# Fitting a minibinder to the helix and sheet of a DUF3006 protein

The surface covered by this binder combined a helix, bearing hydrophobic side chains and lysines, with a more polar patch of strands and loops. It belonged to a DUF3006 domain-containing protein from Bacillales, and the binder was a helical miniprotein of 81 residues.

Target sequence: MEKYTLDRFDEDYAVLLKYPTEDEQLLIPKENLREFHEGDIMLVKQEGEEFSFLPLKTETDAMKSKVNNLINKLKTK

Starting binder: MDEEEEIEKLLLMRYIVRFVKQYFKERKFKDFEEEEEFINEVIEFFYEIAKEAKDEEIKEIALKYKEELKKIIEELKKENQ

Predicted starting complex, target first:
């Protein structure tokens, strides 16, 4: 299993980028990720031709907190 | 910066780009001057990360994220007409 970030939804696909370097891309049909949101971090397992996804809520929440803290610092000068 | 710190900075930059896109979609910024000032500060922050990076690939990615933010502010200017 490998860790990915959901980067965006594009037409019929969700675009996943390999965590943390985001230098590899994986396209997954939108319907397979309908419970996920942009910025979510997840584990991706390929079983033959099928993919399964496990959300990593703790890691997603930690990253959101880091981003919010930095954004707040930049806004307050 | 060591390799681990550089990778963490890239990840933060990408998440900041996502946060900014969502924030503008929800129109949480109240003043265009404030929004432009904020984004310019973020762009400068990204540029400093790119200058400090030792790995050329990481430097390129940081500059890519900086350019993506510039495109977002340009789109925001068009939408506020």
């Amino acid at each position: 299993m490998e860790k990915y970030t959901l980067d965006r939804f594009d037409e019929d696909y969700a675009v996943l980028l390999k965590y943390p370097t985001e230098d590899e891309q994986l396209l997954i049909p939108k319907e397979n990720l309908r419970e996920f949101h942009e910025g979510d971090i997840m584990l991706v397992k390929q079983e033959g031709e099928e993919f399964s996804f496990l959300p990593l809520k703790t890691e997603t929440d930690a990253m959101k907190s880091k981003v919010n803290n930095l954004i707040n610092k930049l806004k307050t000068k | 910066m060591d390799e681990e710190e550089e990778i963490e900075k890239l990840l933060l930059m990408r998440y900041i780009v996502r946060f900014v896109k969502q924030y503008f979609k929800e129109r949480k910024f109240k003043d265009f001057e404030e929004e432009e000032e904020f984004i310019n500060e973020v762009i400068e922050f990204f540029y400093e990360i790119a200058k400090e990076a030792k790995d050329e690939e990481i430097k390129e990615i940081a500059l890519k994220y900086k350019e993506e933010l510039k495109k977002i502010i340009e789109e925001l200017k068009k939408e506020n007409q």

All structures and binding changes here were computed from predicted interfaces, not measured. Each step made one or more replacements in the reference, meaning the best binder so far, and they were carried forward only if the result ranked higher.

## The target helix and the neighboring loops

Step 1 made F19Y in binder helix 1 and E41N in helix 2. The starting design had no reliable placement on the target, so the old contacts were unknown. The pair ranked better and became the reference. Binder Tyr19 lay against target Ile71 and hydrogen-bonded to Lys75, while binder Asn41 touched target Leu74 and bonded to its backbone. These directional bonds may have helped settle the pose, though neither replacement was tested alone.

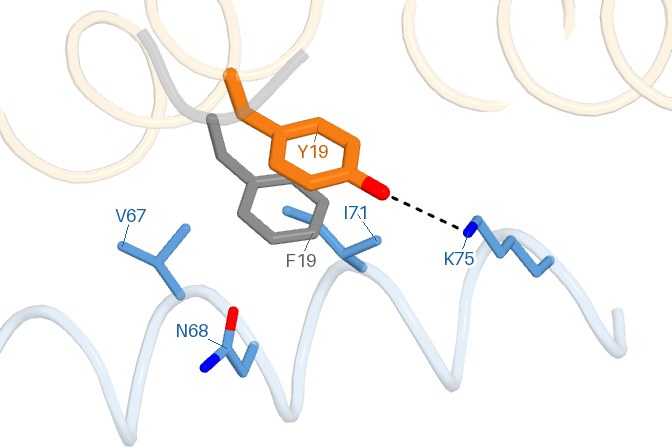
F19Y is shown with the old side chain in gray, the new one in orange, and target Val67, Asn68, Ile71 and Lys75 in blue. Throughout, dashed lines are the polar contacts of just the one model drawn; the text follows the consensus of the predictions, so the two can differ.

Step 2 tried L10Y and R18N. Binder Leu10 had touched target Thr21, and binder Arg18 had formed salt bridges with target Asp7 and Glu22. The predicted loss was large, and the binder could no longer be placed reliably. Short, neutral asparagine probably could not stand in for arginine between two acids, although the bulky tyrosine may also have interfered.

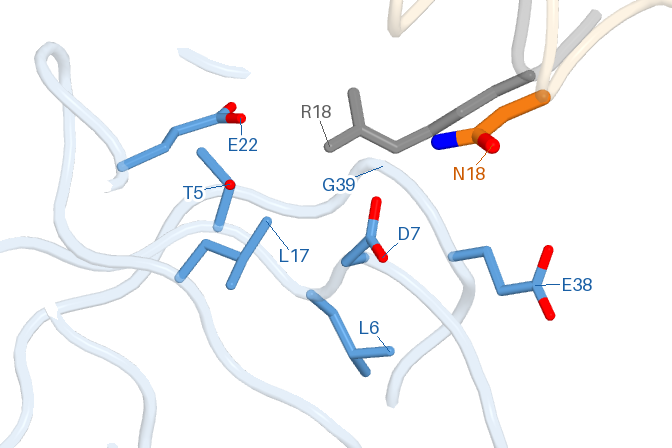
R18N is shown near target Asp7, Leu17 and Glu22.

Step 3 combined I7A, V42T and I58H. Binder Ile7 had rested on target Pro20 and binder Val42 on target Leu74, while Ile58, in helix 3, had no consistent partner. The calculation favored the set, and it was kept. Ala7 and Thr42 retained those contacts, and His58 grazed target Thr21. Other packing rearranged, with binder Leu12 reaching target Met63, but no single contact explained the gain.

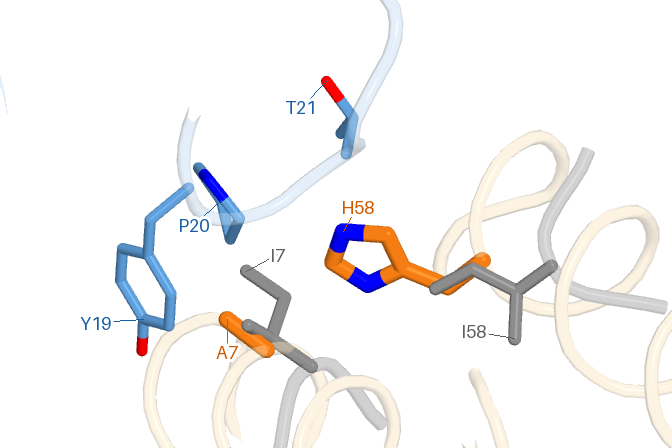
I7A and I58H appear beside target Tyr19, Pro20 and Thr21.

## Between the target's sheet and helix

Step 4 made Y15A and F38Y. Tyr15, in binder helix 1, had hydrogen-bonded to the backbone of target Gly39 and leaned on Met63 and Val67. Phe38, in binder helix 2, had covered target Ile71, Leu74 and Lys75. This design ranked lower. Ala15 kept only Met63, whereas Tyr38 kept its partners. Losing the ring that spanned strand and helix was a plausible cost, but the hydroxyl added at 38 could have contributed.

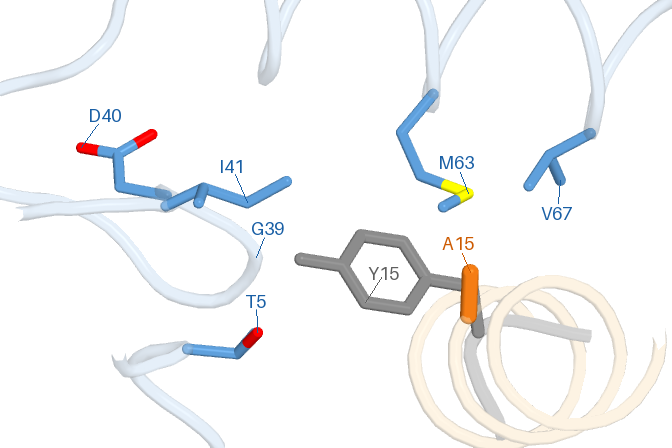
Y15A is shown among target Thr5, Gly39, Met63 and Val67.

Step 5 introduced E8K, L11E and E44K. Binder Glu8 had paired with target Lys66, and binder Leu11 had nestled among target Thr5, Tyr19 and Met63. Glu44 had no regular contact. The result ranked far worse, with no dependable pose. Likely causes were a lysine facing another lysine and a carboxylate pushed into a largely nonpolar site.

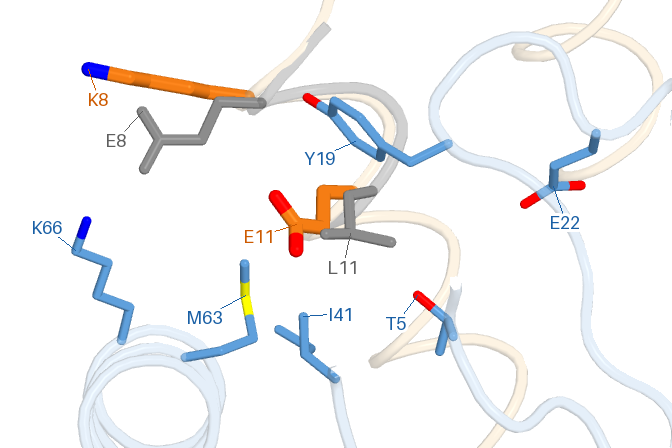
L11E and E8K are drawn with target Thr5, Tyr19, Met63 and Lys66.

Step 6 paired Y19E with F38L. Both binder rings had engaged target Ile71 and Lys75, and Phe38 had also met target Leu74. The calculation strongly disfavored the pair and found no convincing placement. Removing both rings presumably left the hydrophobic face of the target helix poorly covered.

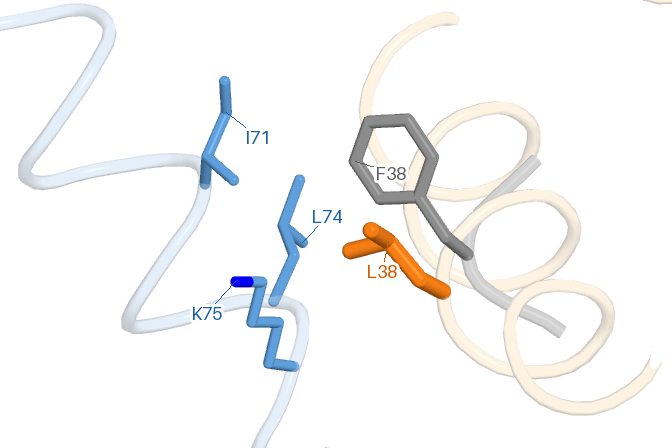
F38L is shown against target Ile71, Leu74 and Lys75.

Step 7 made E8P, Y15N and E57D. Binder Glu8 had bridged to target Lys66, binder Tyr15 had spanned target Gly39, Met63 and Val67, and binder Glu57 had touched target Thr21. A predicted loss followed. Pro8 only brushed the target, Asn15 kept just Val67, and Asp57 made no lasting contact. The missing salt bridge and ring may both have mattered, and proline also tends to disturb helices.

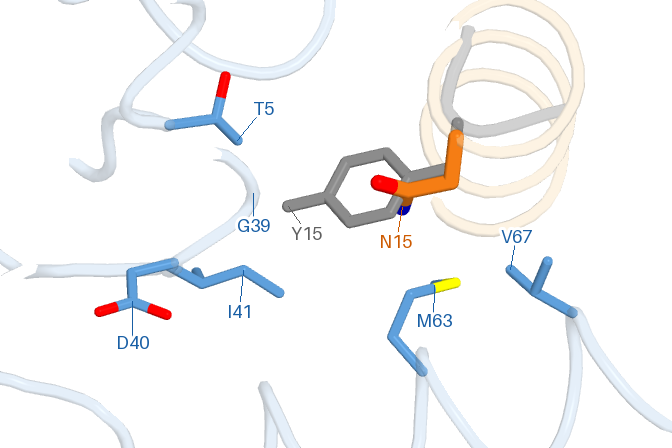
Y15N appears with target Gly39, Ile41, Met63 and Val67.

Step 8 tried E8K and Y19M, altering the binder's salt bridge to target Lys66 and its ring against target Ile71 and Lys75. This was a poorer predicted binder. Lys8 lay against target Pro20, while Met19 touched target Val67 and Ile71 without bonding to Lys75. The new packing apparently did not make up for the lost polar contacts.

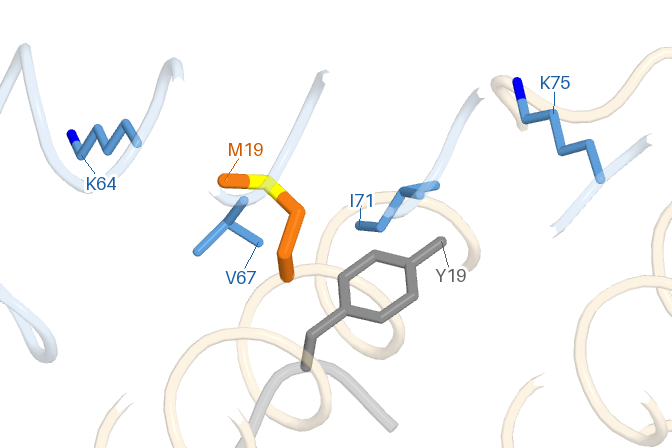
Y19M is shown beside target Lys64, Val67, Ile71 and Lys75.

## The loop around target Pro20 and Thr21

Step 9 made E44A and E57P. Binder Glu44 had lacked a steady partner, and Glu57, in helix 3, had touched target Thr21 close to the like-charged Asp23. The design ranked worse. Neither new residue held a contact with the target. The contacts explained little, but proline, which lacks a backbone amide hydrogen, may have strained helix 3.

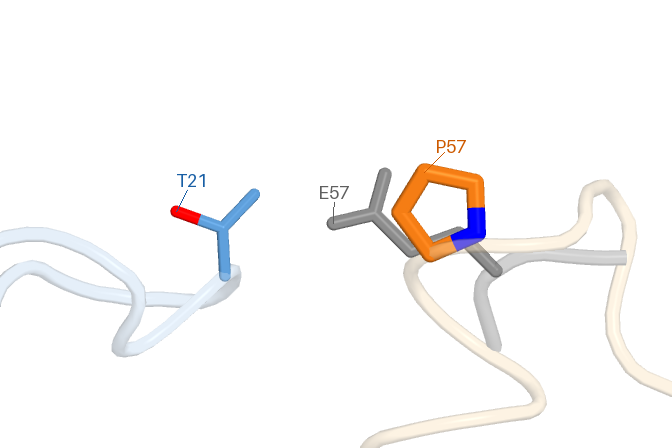
E57P is drawn near target Thr21.

Step 10 combined A7I with E57D, where the binder had touched target Pro20 and Thr21, respectively. It gave a predicted gain and became the reference. The restored Ile7 reached both loop residues, while Asp57 stayed clear. Fuller packing or less repulsion from target Asp23 could have helped. The result also suggested that alanine had not driven the gain in step 3.

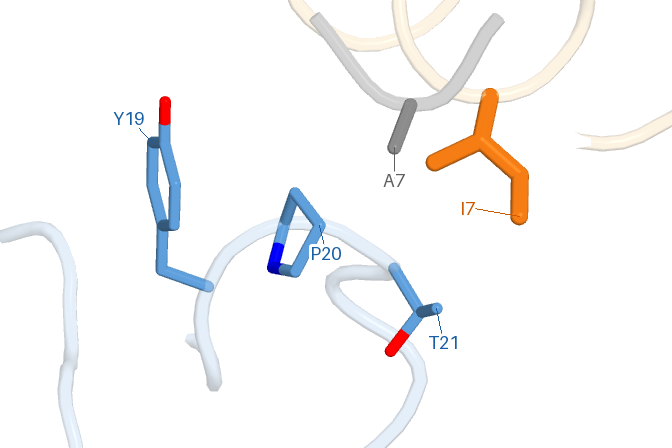
A7I is shown against target Tyr19, Pro20 and Thr21.

## The contact faces of binder helices 1 and 2

Step 11 introduced Y23M and T42L. Binder Tyr23 had rested on target Ile71, and binder Thr42 on target Leu74. The pair ranked far lower. The binder shifted, with Met23 losing contact and Leu42 still on Leu74. Losing the ring or crowding position 42 might have displaced the helices.

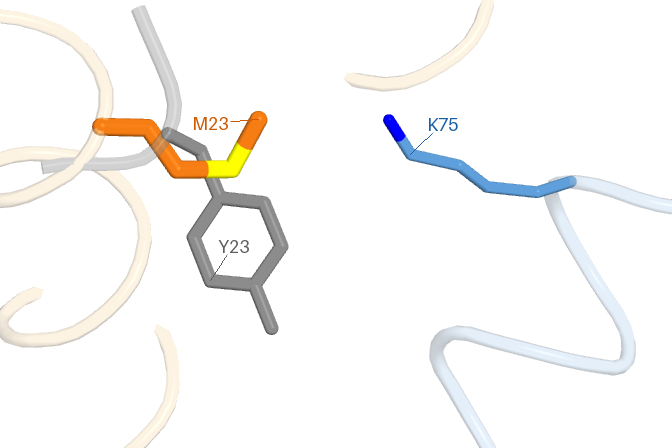
Y23M is shown near target Lys75, with the old binder laid onto the new pose.

Step 12 made R14T and E34Q. Binder Arg14 had formed a salt bridge with target Asp7 and touched Glu22, though it sat near target Arg8. Binder Glu34 had touched target Lys75. The calculation disfavored the change. Thr14 hydrogen-bonded to Glu22 but gave up Asp7, and Gln34 lost contact. Arginine's salt bridge may have been worth the nearby repulsion.

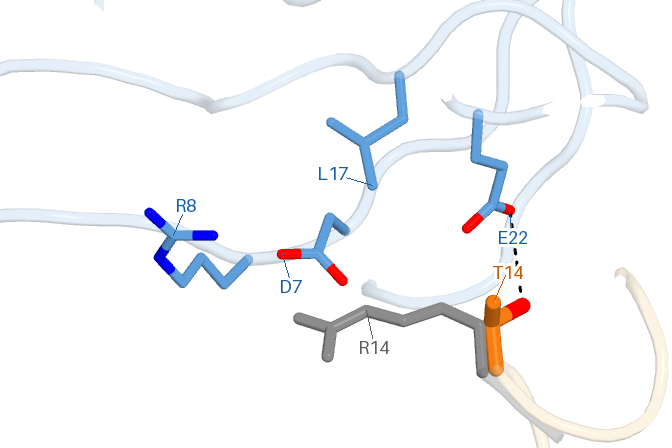
R14T appears with target Asp7, Arg8, Leu17 and Glu22.

Step 13 tried L11A, E37Y and K71S. Binder Leu11 had fitted against target Tyr19, Glu22 and Met63, binder Glu37 had skimmed target residues Leu74 to Lys77, and binder Lys71 had no stable contact. The result was a much poorer predicted binder. Ala11 lost Glu22, Tyr37 met target Lys77, and Ser71 remained unengaged. Binder Asn41 and Phe45 also stopped packing against target Leu74, so looser packing on both helices was a possible cause.

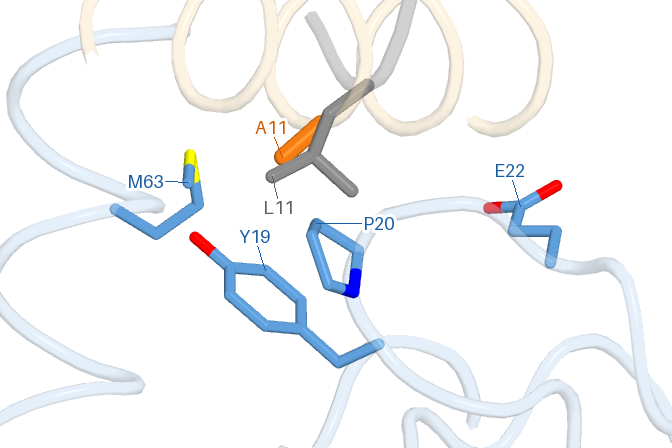
L11A is shown among target Tyr19, Pro20, Glu22 and Met63.

Step 14 combined E8P, Y19E and E37L. Binder Glu8 had still paired with target Lys66, but in this reference binder Tyr19 and Glu37 only grazed the target, around Ile71 and Lys75 respectively. The design ranked lower. In a shifted pose, Pro8 sat against target Tyr19, Pro20, Glu22 and Met63, while Glu19 met target Ile71 and Leu37 met target Lys77. As in every variant at position 8, the salt bridge was absent, which may have contributed.

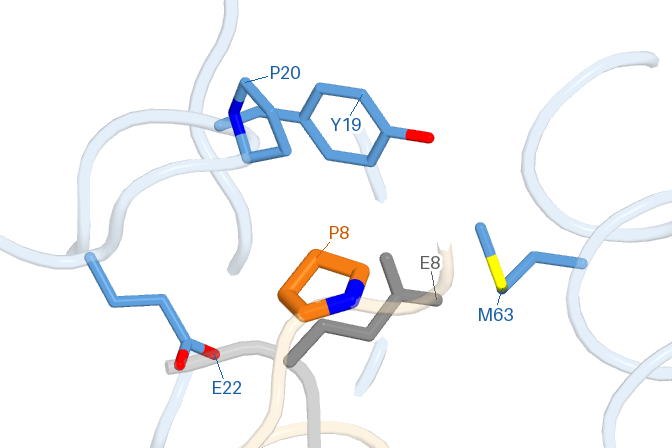
E8P is shown with target Tyr19, Pro20, Glu22 and Met63, with the old binder superimposed on the new pose.

Step 15 made E37Q and F38Y. Binder Glu37 had brushed the end of the target chain, and binder Phe38 had covered target Ile71, Leu74 and Lys75. A large predicted loss resulted. Gln37 made no persistent contact, and Tyr38 lost Leu74. Both designs carrying Tyr38 fell behind, hinting that a hydroxyl suited this patch poorly, although neither isolated it.

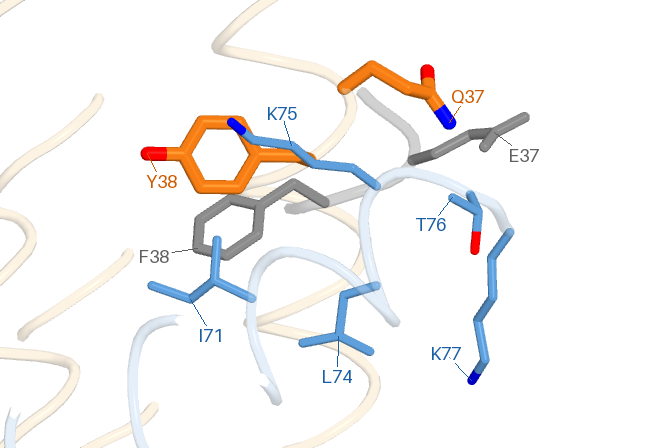
F38Y and E37Q are drawn with target Ile71, Leu74, Lys75 and Lys77.

Step 16 tested L11F alone, at the binder leucine that had touched target Tyr19, Glu22 and Met63. It ranked far worse. Phe11 reached target Thr5, Tyr19, Ile41 and Met63, but binder Tyr15 lost target Thr5 and the arginine salt bridges rearranged. The ring was probably too bulky to fit without disturbing its neighbors, despite its wider reach.

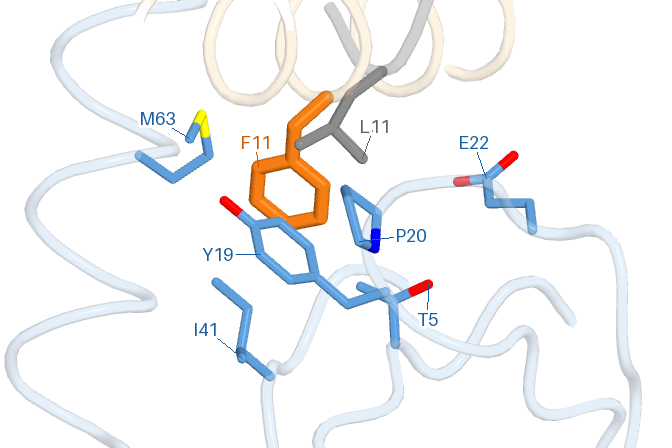
L11F is shown among target Thr5, Tyr19, Ile41 and Met63.

Step 17 tested F45Y alone, where binder helix 2 had laid a ring over target Leu70 and Leu74. It ranked higher and was kept. Tyr45 covered the same leucines, while binder Arg18 lost its bridge to target Glu22 and binder Asn41 its packing on Leu74. The contacts did not explain the gain, though a hydroxyl might suit a partly exposed edge.

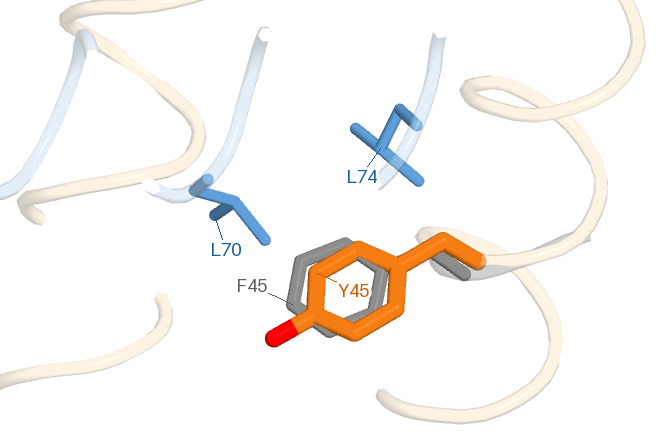
F45Y appears against target Leu70 and Leu74.

## The whole interface

The design from step 17 was the best overall, ranking far above the start with a confidently predicted interface. It carried F19Y, E41N, V42T, F45Y, E57D and I58H.

Final binder: MDEEEEIEKLLLMRYIVRYVKQYFKERKFKDFEEEEEFINNTIEYFYEIAKEAKDEDHKEIALKYKEELKKIIEELKKENQ

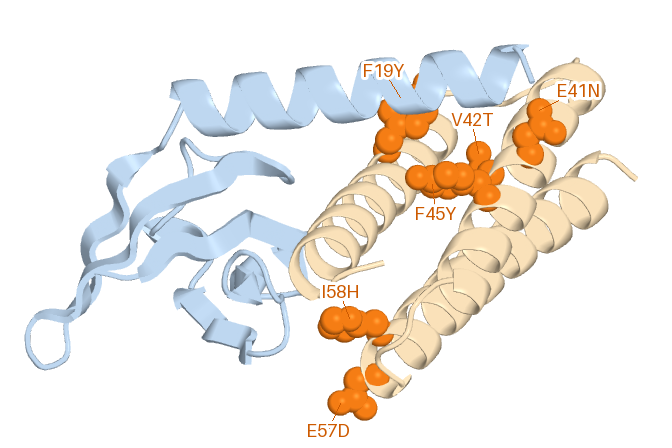
The final complex shows the target in pale blue and the binder in pale orange, with side chains that differ from the start as orange spheres.

Most replacements came in groups, so the preferences at single positions were largely inferred. On binder helix 1, the predictions favored isoleucine at 7 against target Pro20 and Thr21, an acid at 8 facing target Lys66, and leucine at 11 between target Tyr19 and Met63. They also favored arginines at 14 and 18 for target Asp7, tyrosine at 15 to link the target's Gly39 backbone with its helix, and tyrosine at 19 on target Ile71. Binder Leu12 and Ile16, never varied, covered target Leu70.

On helix 2, the favored arrangement surrounded target Leu74 with binder Phe38, a compact Thr42, Tyr45 and a backbone-binding Asn41, while binder Glu44 paired with target Lys77. The calculation disfavored an aromatic ring at 11, as well as designs that shrank or charged that position, shortened the arginines, removed interface rings, added a hydroxyl at 38, reversed the charge at 8 or put proline into a helix.